# Designing an antibody Fv against YdfZ

The target is the selenium delivery protein YdfZ from Enterobacteriaceae: MSPVMRGNPRALAVSLKGENTMMTYDRNRNAITTGSRVMISGTGHTGIIKAIESEGLDAGQIRRGKTVIVEGCEGKFAPVELIRLGMN

The starting Fv, with its heavy (H:) and light (L:) chains each numbered sequentially: VH: QVQLVQSGAEVKKPGSSVKVSCKASGGTDNFLSASWVRQAPGQGLEYLGEVDAFLEMENYNKKFKGRVTITADKSTSTAYMELSSLRSEDTAVYYCARRRLSFSPGDPQEFYWGQGTMVTVSS VL: DVVMTQSPLSLPVTLGQPASISCRSSQSLRHLLALALLNWFQQRPGQSPRRLIYKFPNRDSGVPDRFSGSGSGTDFTLKISRVEAEDVGVYYCMQVPLYRMTFGQGTKLEIK

Predicted structure:
Amino acid sequence: MSPVMRGNPRALAVSLKGENTMMTYDRNRNAITTGSRVMISGTGHTGIIKAIESEGLDAGQIRRGKTVIVEGCEGKFAPVELIRLGMN
Amino acid sequence: QVQLVQSGAEVKKPGSSVKVSCKASGGTDNFLSASWVRQAPGQGLEYLGEVDAFLEMENYNKKFKGRVTITADKSTSTAYMELSSLRSEDTAVYYCARRRLSFSPGDPQEFYWGQGTMVTVSS
Amino acid sequence: DVVMTQSPLSLPVTLGQPASISCRSSQSLRHLLALALLNWFQQRPGQSPRRLIYKFPNRDSGVPDRFSGSGSGTDFTLKISRVEAEDVGVYYCMQVPLYRMTFGQGTKLEIK
């Protein structure tokens, strides 16, 4: 259980041991991680987050940078251009 | 226990401005966005705009862009909406709506409304 | 502009009977996105709106299970299985495809 769920910018860089799980936030402030189903707001294309590039970046750089790889989608996406689908 | 408390009713002359406040209280300080919506008497809900201090983003309904300014003060957990160049058609109840950041994947984002602020614009 | 169209605008219902409220988005079926961003709000007389459904069709916390959502493509329905006196009010569908919230015209539910 992690207290990092307070919305503190530093909490966005939390990585869980053994999972390399990076958490950031979509355009609607929903938490997203590897394995989250998302839609790309500009195209409507959907997919599962494969990776979030976080090394050397602060939370804002992650949120607005092209840091997210979505399975089956070409290129990289900013978290703030994504919309989390589903609640699991 | 979590409440959004808005400032009191206002009566204004055409051409003036109004500034409505919206304070979040009774919870954690993770209310990082503020949306403003109005409802004219007998009418539906109409979006004015939003600021998001967490995402560092803002958006305004183009119908009102130029007359609406939305700001937030993180230290007091208070958001403000200012509407300038008031007209009689701006008579409405003005609501703030704020979203609480979800900390766990899968948790629903909590969504709260203020109690509303009646703004009456009359000669 | 995205347009949300509700039907009916006035809905008188007998206590204990079911009710249905329709919402249609001007966006195409290709945007199953509208399902993920669709919300339903209830506004009781003299009160602020309250969220019932978020990221269609998920029921918000504390909302009775007599409220449910169904639909696909651009057509969405809020259903109340058995209307109770406390359900009186105006119901709005709302879509957030961008940061701009877009509301339907509202449906006034009344007990006849």
């Amino acid at each position: 259980m992690s207290p990092v769920m307070r919305g503190n910018p530093r909490a966005l860089a939390v990585s869980l041991k053994g999972e390399n799980t990076m958490m950031t936030y979509d355009r609607n402030r929903n938490a997203i991680t590897t394995g989250s189903r998302v839609m790309i707001s500009g195209t409507g294309h959907t997919g599962i987050i494969k990776a979030i590039e976080s090394e050397g970046l602060d939370a804002g750089q992650i949120r607005r940078g092209k840091t997210v790889i979505v399975e089956g989608c070409e290129g990289k996406f900013a978290p703030v251009e994504l919309i989390r689908l589903g609640m699991n | 226990q979590v409440q959004l408390v808005q400032s009191g009713a206002e009566v204004k002359k055409p051409g003036s401005s109004v500034k409505v406040s919206c304070k979040a209280s009774g919870g954690t300080d993770n209310f990082l966005s503020a949306s403003w919506v109005r409802q004219a008497p007998g009418q539906g809900l109409e979006y004015l705009g939003e600021v998001d201090a967490f995402l560092e983003m803002e958006n305004y309904n183009k119908k009102f862009k130029g007359r609406v300014t939305i700001t937030a003060d993180k230290s007091t957990s208070t958001a403000y909406m200012e509407l300038s160049s008031l007209r009689s058609e701006d008579t409405a109840v003005y609501y703030c709506a704020r979203r609480r950041l979800s900390f766990s994947p899968g948790d629903p984002q909590e969504f709260y409304w203020g109690q509303g602020t009646m703004v009456t614009v009359s000669s | 502009d995205v347009v949300m169209t509700q039907s009916p605008l006035s809905l008188p219902v007998t206590l204990g009977q079911p009710a249905s409220i329709s919402c249609r988005s001007s966006q195409s079926l290709r945007h199953l996105l509208a399902l993920a961003l669709l919300n339903w709000f209830q506004q009781r007389p003299g009160q602020s709106p309250r969220r019932l459904i978020y990221k269609f069709p998920n029921r918000d916390s504390g909302v009775p299970d007599r409220f449910s959502g169904s639909g696909s493509g651009t057509d969405f329905t809020l259903k109340i299985s058995r209307v109770e006196a406390e359900d009186v009010g105006v119901y709005y569908c709302m879509q957030v495809p961008l940061y701009r919230m877009t509301f339907g015209q509202g449906t006034k539910l009344e007990i006849k």

All structures and binding outcomes here come from computation, not measurement.

1. What does H:G106E do in CDR-H3, given a starting design that cannot be placed reliably on the target? It is predicted to boost binding, and the variant becomes the current lead. The glutamate grazes target R84. Opposite charges may help, though so light a contact is only a partial explanation.

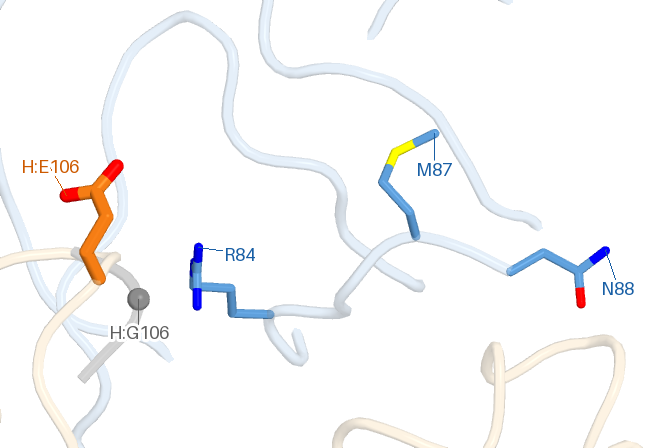
H:G106E near target R84, M87 and N88, with the old side chain in gray, the new one in orange and target residues in blue. Dashes in these pictures mark polar contacts in a single prediction; some don't hold up in repeat predictions, and the text doesn't count them.

2. H:D52 in CDR-H2 forms a salt bridge with target R29, and L:V96 in CDR-L3 rests against target N28. How does H:D52W/L:V96Y fare? The pair is predicted to diminish binding sharply, and no reliable placement emerges. Losing the salt bridge or crowding either site with an aromatic ring could be responsible.

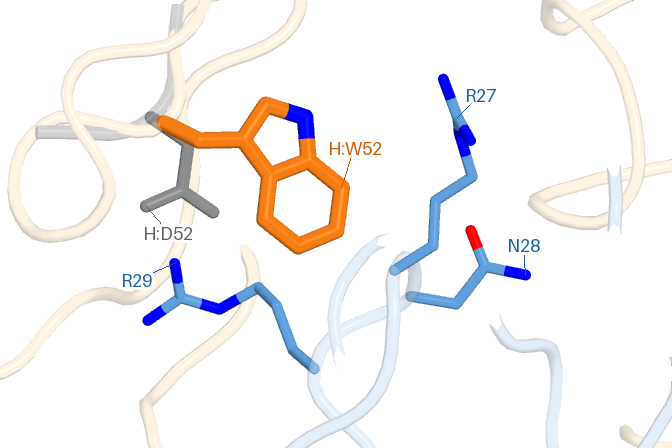
H:D52W, overlaid on the earlier pose, with target R27, N28 and R29.

3. In CDR-H3, H:S102 lies against target N30 and shares a backbone hydrogen bond with target R29. What follows from H:S102G? Predicted binding diminishes, and the Fv's position becomes uncertain. Glycine can make the same backbone bond, but its flexibility may loosen the loop that presents it.

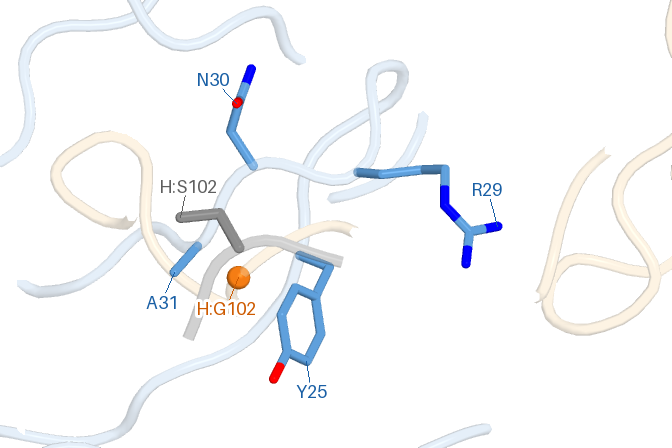
H:S102G, overlaid on the earlier pose, with target Y25, R29, N30 and A31.

4. What about H:R100L, at a CDR-H3 arginine that only brushes target R29? This change is predicted to diminish binding. No dependable pose remains, so contacts cannot say why; the branched leucine may fit poorly within the loop.

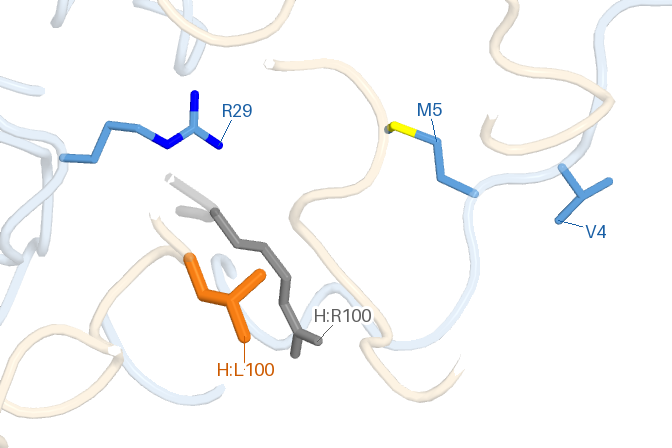
H:R100L with target V4, M5 and R29.

5. L:L32 in CDR-L1 skims target L85, while L:V96 sits against target N28. What does L:L32R/L:V96Q bring? It is predicted to diminish binding and leaves the complex poorly defined. Both changes replace a hydrophobic side chain with a longer polar one, and either might disturb the fit.

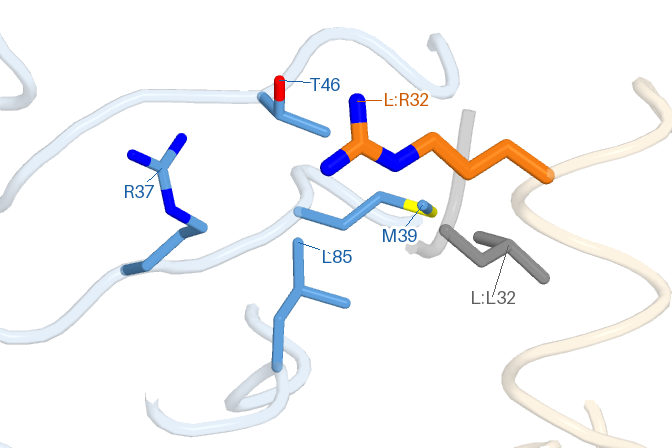
L:L32R with target R37, M39, T46 and L85.

6. Back at the arginine that brushes target R29, how does H:R100A compare with the current lead? It is predicted to boost binding and is carried forward. Alanine keeps the faint contact, although H:S33 stops packing against R29. Leucine also removes the positive charge, so alanine's small size is the likelier advantage.

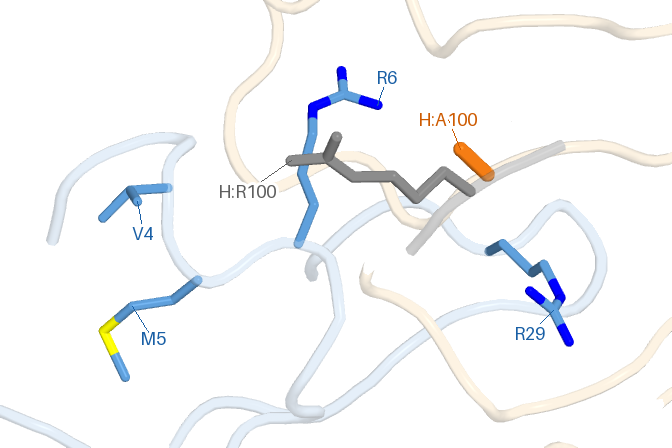
H:R100A with target V4, M5, R6 and R29.

7. L:L98 in CDR-L3 nestles against target M39 and I83. What is the effect of L:L98N? Binding is predicted to diminish. Asparagine only grazes target R27, S41 and I83, while L:Y99 gains packing against R27. That gain apparently cannot replace a leucine matched to a hydrophobic patch.

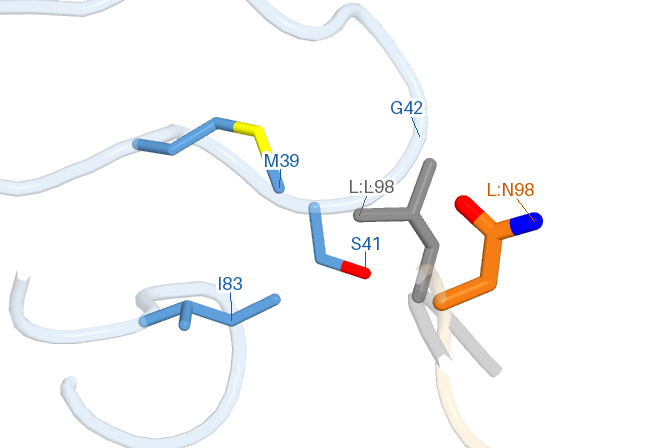
L:L98N with target M39, S41, G42 and I83.

8. What happens with L:H31P, at a CDR-L1 histidine that has no persistent target contact? Predicted binding is essentially unchanged, so the current lead stays. Proline does not engage the target either, and the loop seems to tolerate its rigidity.

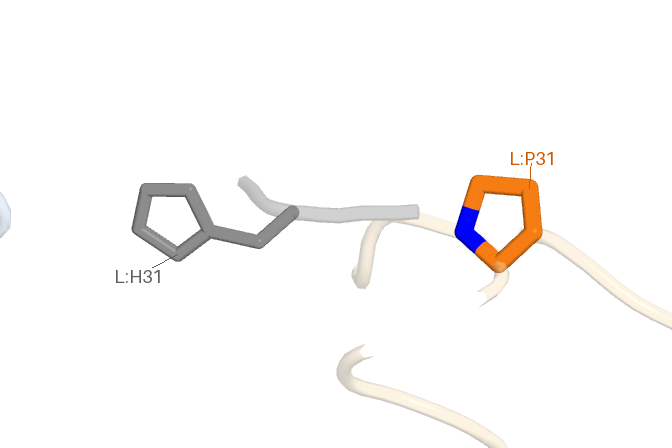
L:H31P, with the old binder overlaid on the new pose and no target residue near enough to draw.

9. H:T28 in CDR-H1 makes no lasting contact, whereas H:L55 in CDR-H2 leans on target R27, R29 and V80. How does H:T28W/H:L55W turn out? It is predicted to diminish binding. H:W28 stays unengaged, while H:W55 spreads over target Y25, D26, R27, R63, P79 and V80 and hydrogen-bonds to the R27 backbone. The Fv moves, gaining some contacts but losing the H:D52 salt bridge, the H:F54 backbone bond to R63 and H:E56 packing against target R64. Those losses may outweigh the gains.

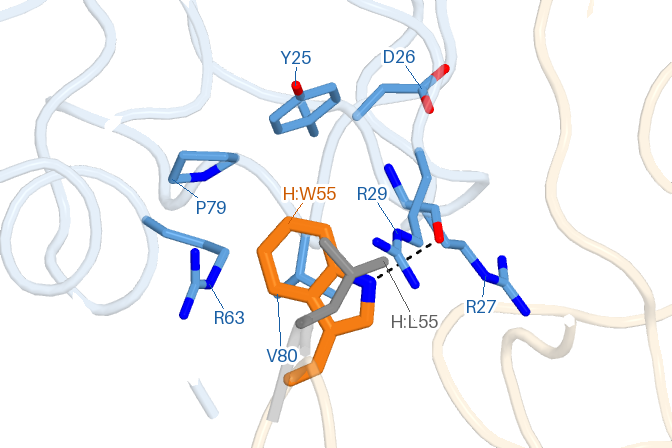
H:L55W with target Y25, D26, R27, R29, R63, P79 and V80.

10. H:M57 in CDR-H2 lies against target R27 and V80. What does H:M57E do in this arginine-rich region? It is predicted to diminish binding greatly. The Fv repositions, with salt bridges from H:E57 to target R63 and from H:E50 to target R29, but H:F54 loses R63 and H:L55 loses V80. The new charge pairs seem a poor trade for the packing that methionine supports.

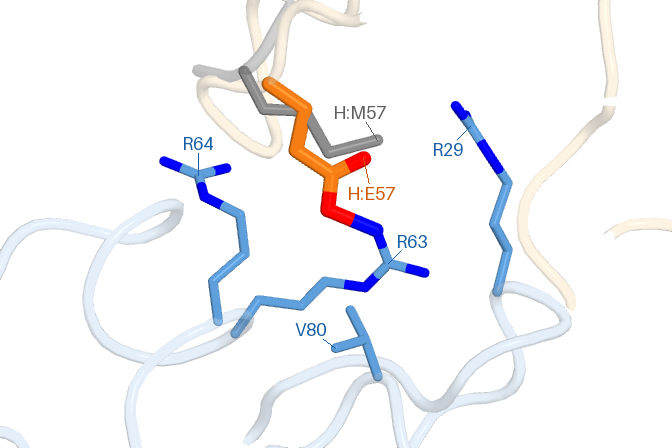
H:M57E, with the old binder overlaid on the new pose, beside target R29, R63, R64 and V80.

11. How does L:R30V affect a design in which this CDR-L1 arginine has no regular target partner? Predicted binding holds about level, and the change is not kept. Valine has no partner either. H:S33 gains a hydrogen bond to target R29 and L:L35 meets target G86, with no evident net benefit.

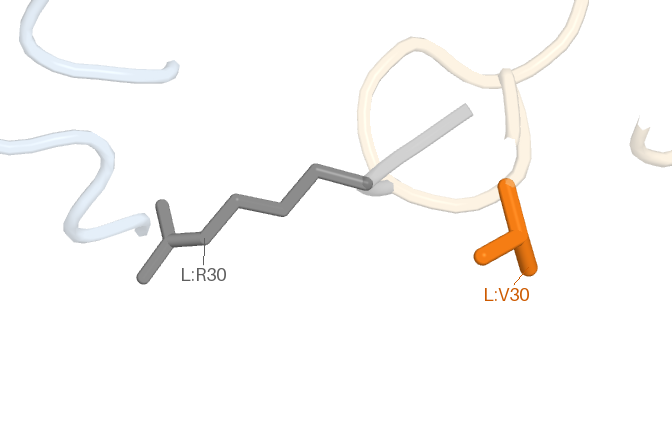
L:R30V, with the old binder overlaid on the new pose and no target residue within drawing range.

12. H:F31 in CDR-H1 grazes target R29, and L:A36 in CDR-L1 makes no sustained contact. What comes of H:F31Q/L:A36L? The pair is predicted to boost binding, and both changes join the current lead. H:Q31 makes a backbone hydrogen bond with R29, H:S33 settles against R29 again, and L:L36 reaches target R84, G86 and M87. Leucine may fill space that alanine leaves empty, and glutamine may help seat its loop, but their contributions cannot be separated.

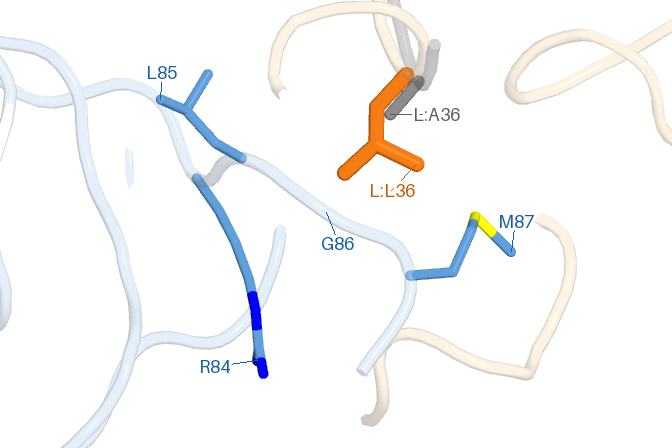
L:A36L with target R84, L85, G86 and M87.

13. In CDR-H3, H:L101 and H:F103 both press against target Y25, and H:L101 also meets target R29. Where does H:L101T/H:F103I take the design? Predicted binding diminishes steeply. In an altered pose, threonine keeps only Y25, isoleucine just skims target M23 and A31, and CDR-H2 loses packing against target R63 and R64. Larger hydrophobic side chains probably cover the tyrosine ring better.

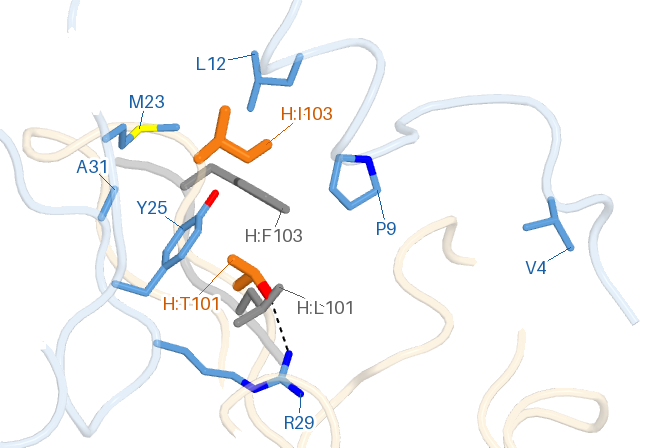
H:L101T/H:F103I with target residues including M23, Y25, R29 and A31.

14. With H:F103 against target Y25, and H:P105 of the same loop against target R84 and M87, what does H:F103D/H:P105Q do? It is predicted to diminish binding severely. The Fv moves, aspartate leaves Y25 for faint contacts with target M23 and A31, and H:S33 loses target R29. Glutamine keeps proline's partners and adds a hydrogen bond to R84. Lost aromatic packing is a plausible cause, as is lost proline rigidity.

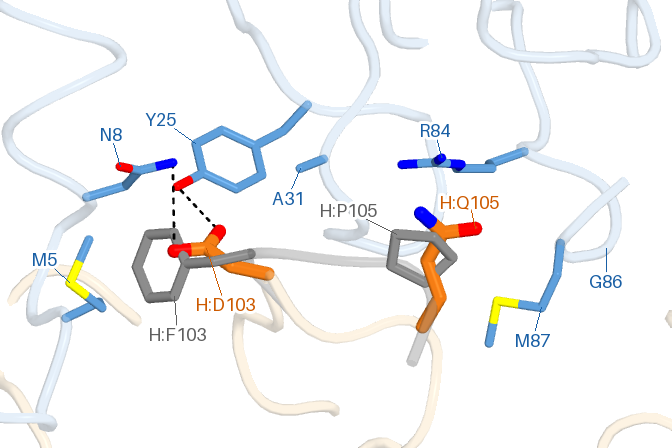
H:F103D/H:P105Q with target residues including Y25, A31, R84 and M87.

15. H:L32 in CDR-H1 lightly touches target R29, the salt-bridge partner of H:D52. What is the result of H:L32D/H:D52N? The variant is predicted to diminish binding by a wide margin and cannot be placed reliably. An acid at the new site apparently cannot substitute for H:D52, although losing the leucine could also unsettle CDR-H1.

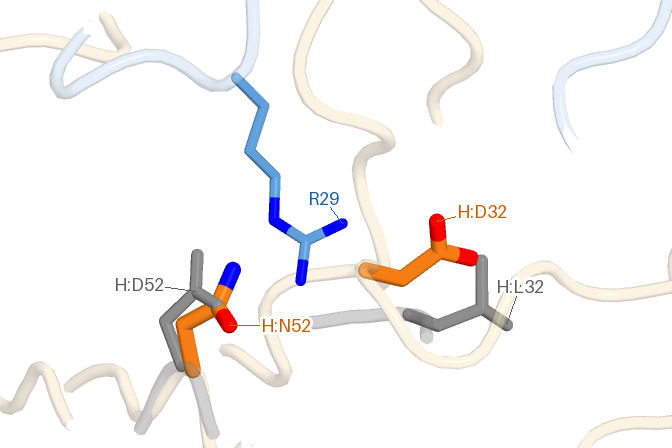
H:L32D/H:D52N, overlaid on the earlier pose, with target R29.

16. H:F54 in CDR-H2 lies against target Y25 and R63 and makes a backbone hydrogen bond with R63. How does H:F54I perform? This single change is predicted to diminish binding sharply. The hydrogen bond survives a change of pose, but the packing does not. A flat aromatic ring probably suits tyrosine and arginine in a way that a branched aliphatic group cannot.

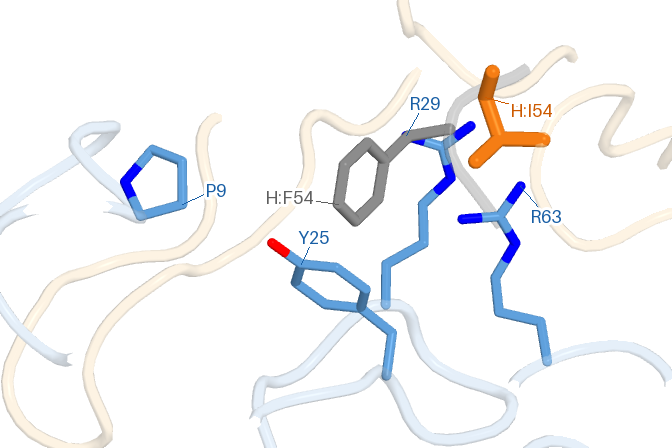
H:F54I with target P9, Y25, R29 and R63.

17. H:Q31 has its backbone bond with target R29, and H:Q109 in CDR-H3 hydrogen-bonds to the backbone of target N28. What does H:Q31F/H:Q109P yield? Binding is predicted to diminish greatly. Both bonds vanish as the Fv resettles: phenylalanine finds no stable partner, proline meets target M87, H:S33 loses R29 and H:F103 loses target Y25. Proline cannot donate a hydrogen bond and may reshape the loop, though either change could contribute.

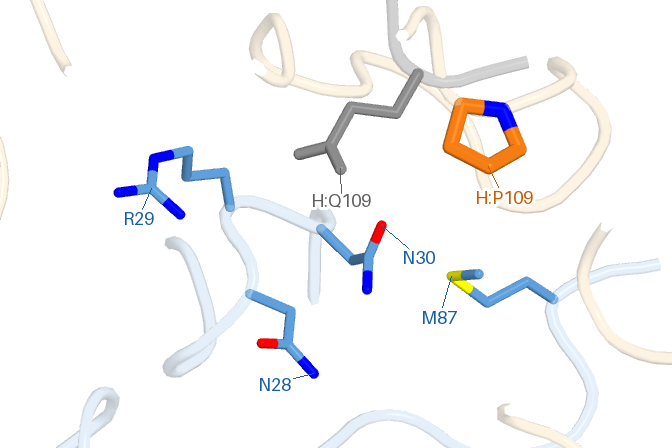
H:Q109P with target N28, R29, N30 and M87.

18. Given the backbone bond between H:Q31 and target R29, and H:P105 resting on target R84 and M87, how does H:Q31D/H:P105Q fare? It is predicted to diminish binding. Aspartate forms a salt bridge with R29, and glutamine lies against target R84, G86 and M87, but the pose changes and H:S33 loses R29. The cost may come from a rearranged R29 site or a more flexible CDR-H3.

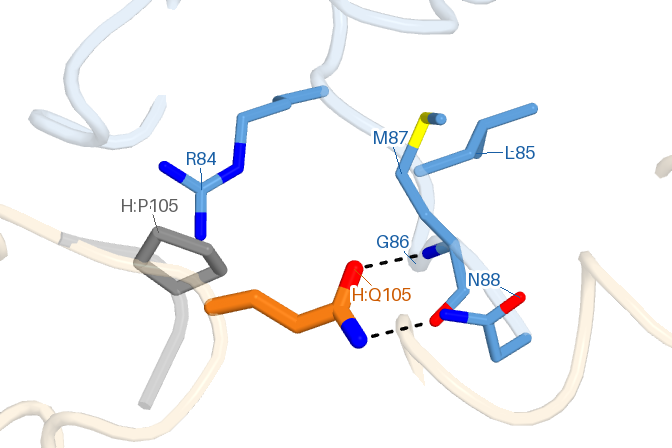
H:P105Q with target R84, L85, G86, M87 and N88.

The best design is variant 12, carrying H:F31Q/H:R100A/H:G106E/L:A36L. It is predicted to bind far better than the start, with moderate confidence in the modelled interface.

Its sequence is: VH: QVQLVQSGAEVKKPGSSVKVSCKASGGTDNQLSASWVRQAPGQGLEYLGEVDAFLEMENYNKKFKGRVTITADKSTSTAYMELSSLRSEDTAVYYCARRALSFSPEDPQEFYWGQGTMVTVSS VL: DVVMTQSPLSLPVTLGQPASISCRSSQSLRHLLALLLLNWFQQRPGQSPRRLIYKFPNRDSGVPDRFSGSGSGTDFTLKISRVEAEDVGVYYCMQVPLYRMTFGQGTKLEIK

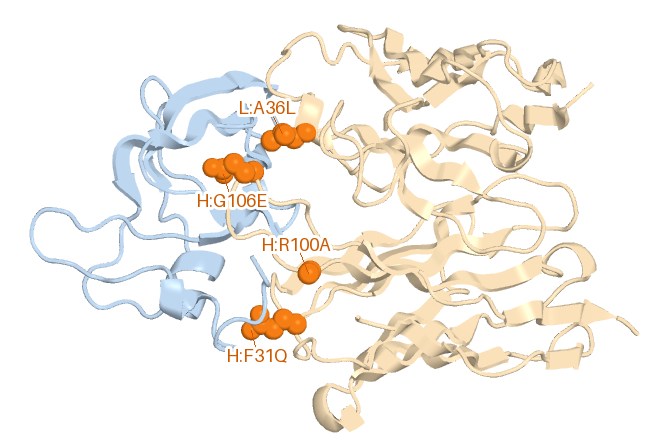
The final complex, with the target in pale blue, the binder in pale orange and side chains that differ from the start as orange spheres.

The predictions favor a binder that surrounds target R29. That means an acid at H:D52, packing from H:S33, H:L55 and H:L101, and backbone hydrogen bonds involving H:Q31, H:R99 and H:S102. Next door, target N28 takes hydrogen bonds from H:Q109 and L:P97 and rests against the compact L:V96.

Around this center, the models favor aromatic and hydrophobic side chains. H:F54 offers a ring to target Y25 and R63, and a second ring at H:F103 probably helps cover Y25. H:M57 lies over target R27 and V80, beside the salt bridge from H:E56 to target R64. Leucines supply much of the light chain's packing: L:L98 on target M39 and I83, L:L33 on target R37 and L85, and L:L36, together with H:P105, on target R84 and M87. Within CDR-H3, alanine is favored over arginine or leucine at H:100, and glutamate over glycine at H:106.

The predictions argue against glycine at H:102, trading the H:F54 ring for isoleucine, and making H:M57 acidic or L:L98 polar. Replacing H:D52, H:L55, H:L101, H:F103, H:P105, H:Q109 or L:V96 also looks unfavorable, though that evidence comes only from paired changes. A new salt bridge or a bulkier side chain is not favored when it displaces the contacts already holding the Fv in place.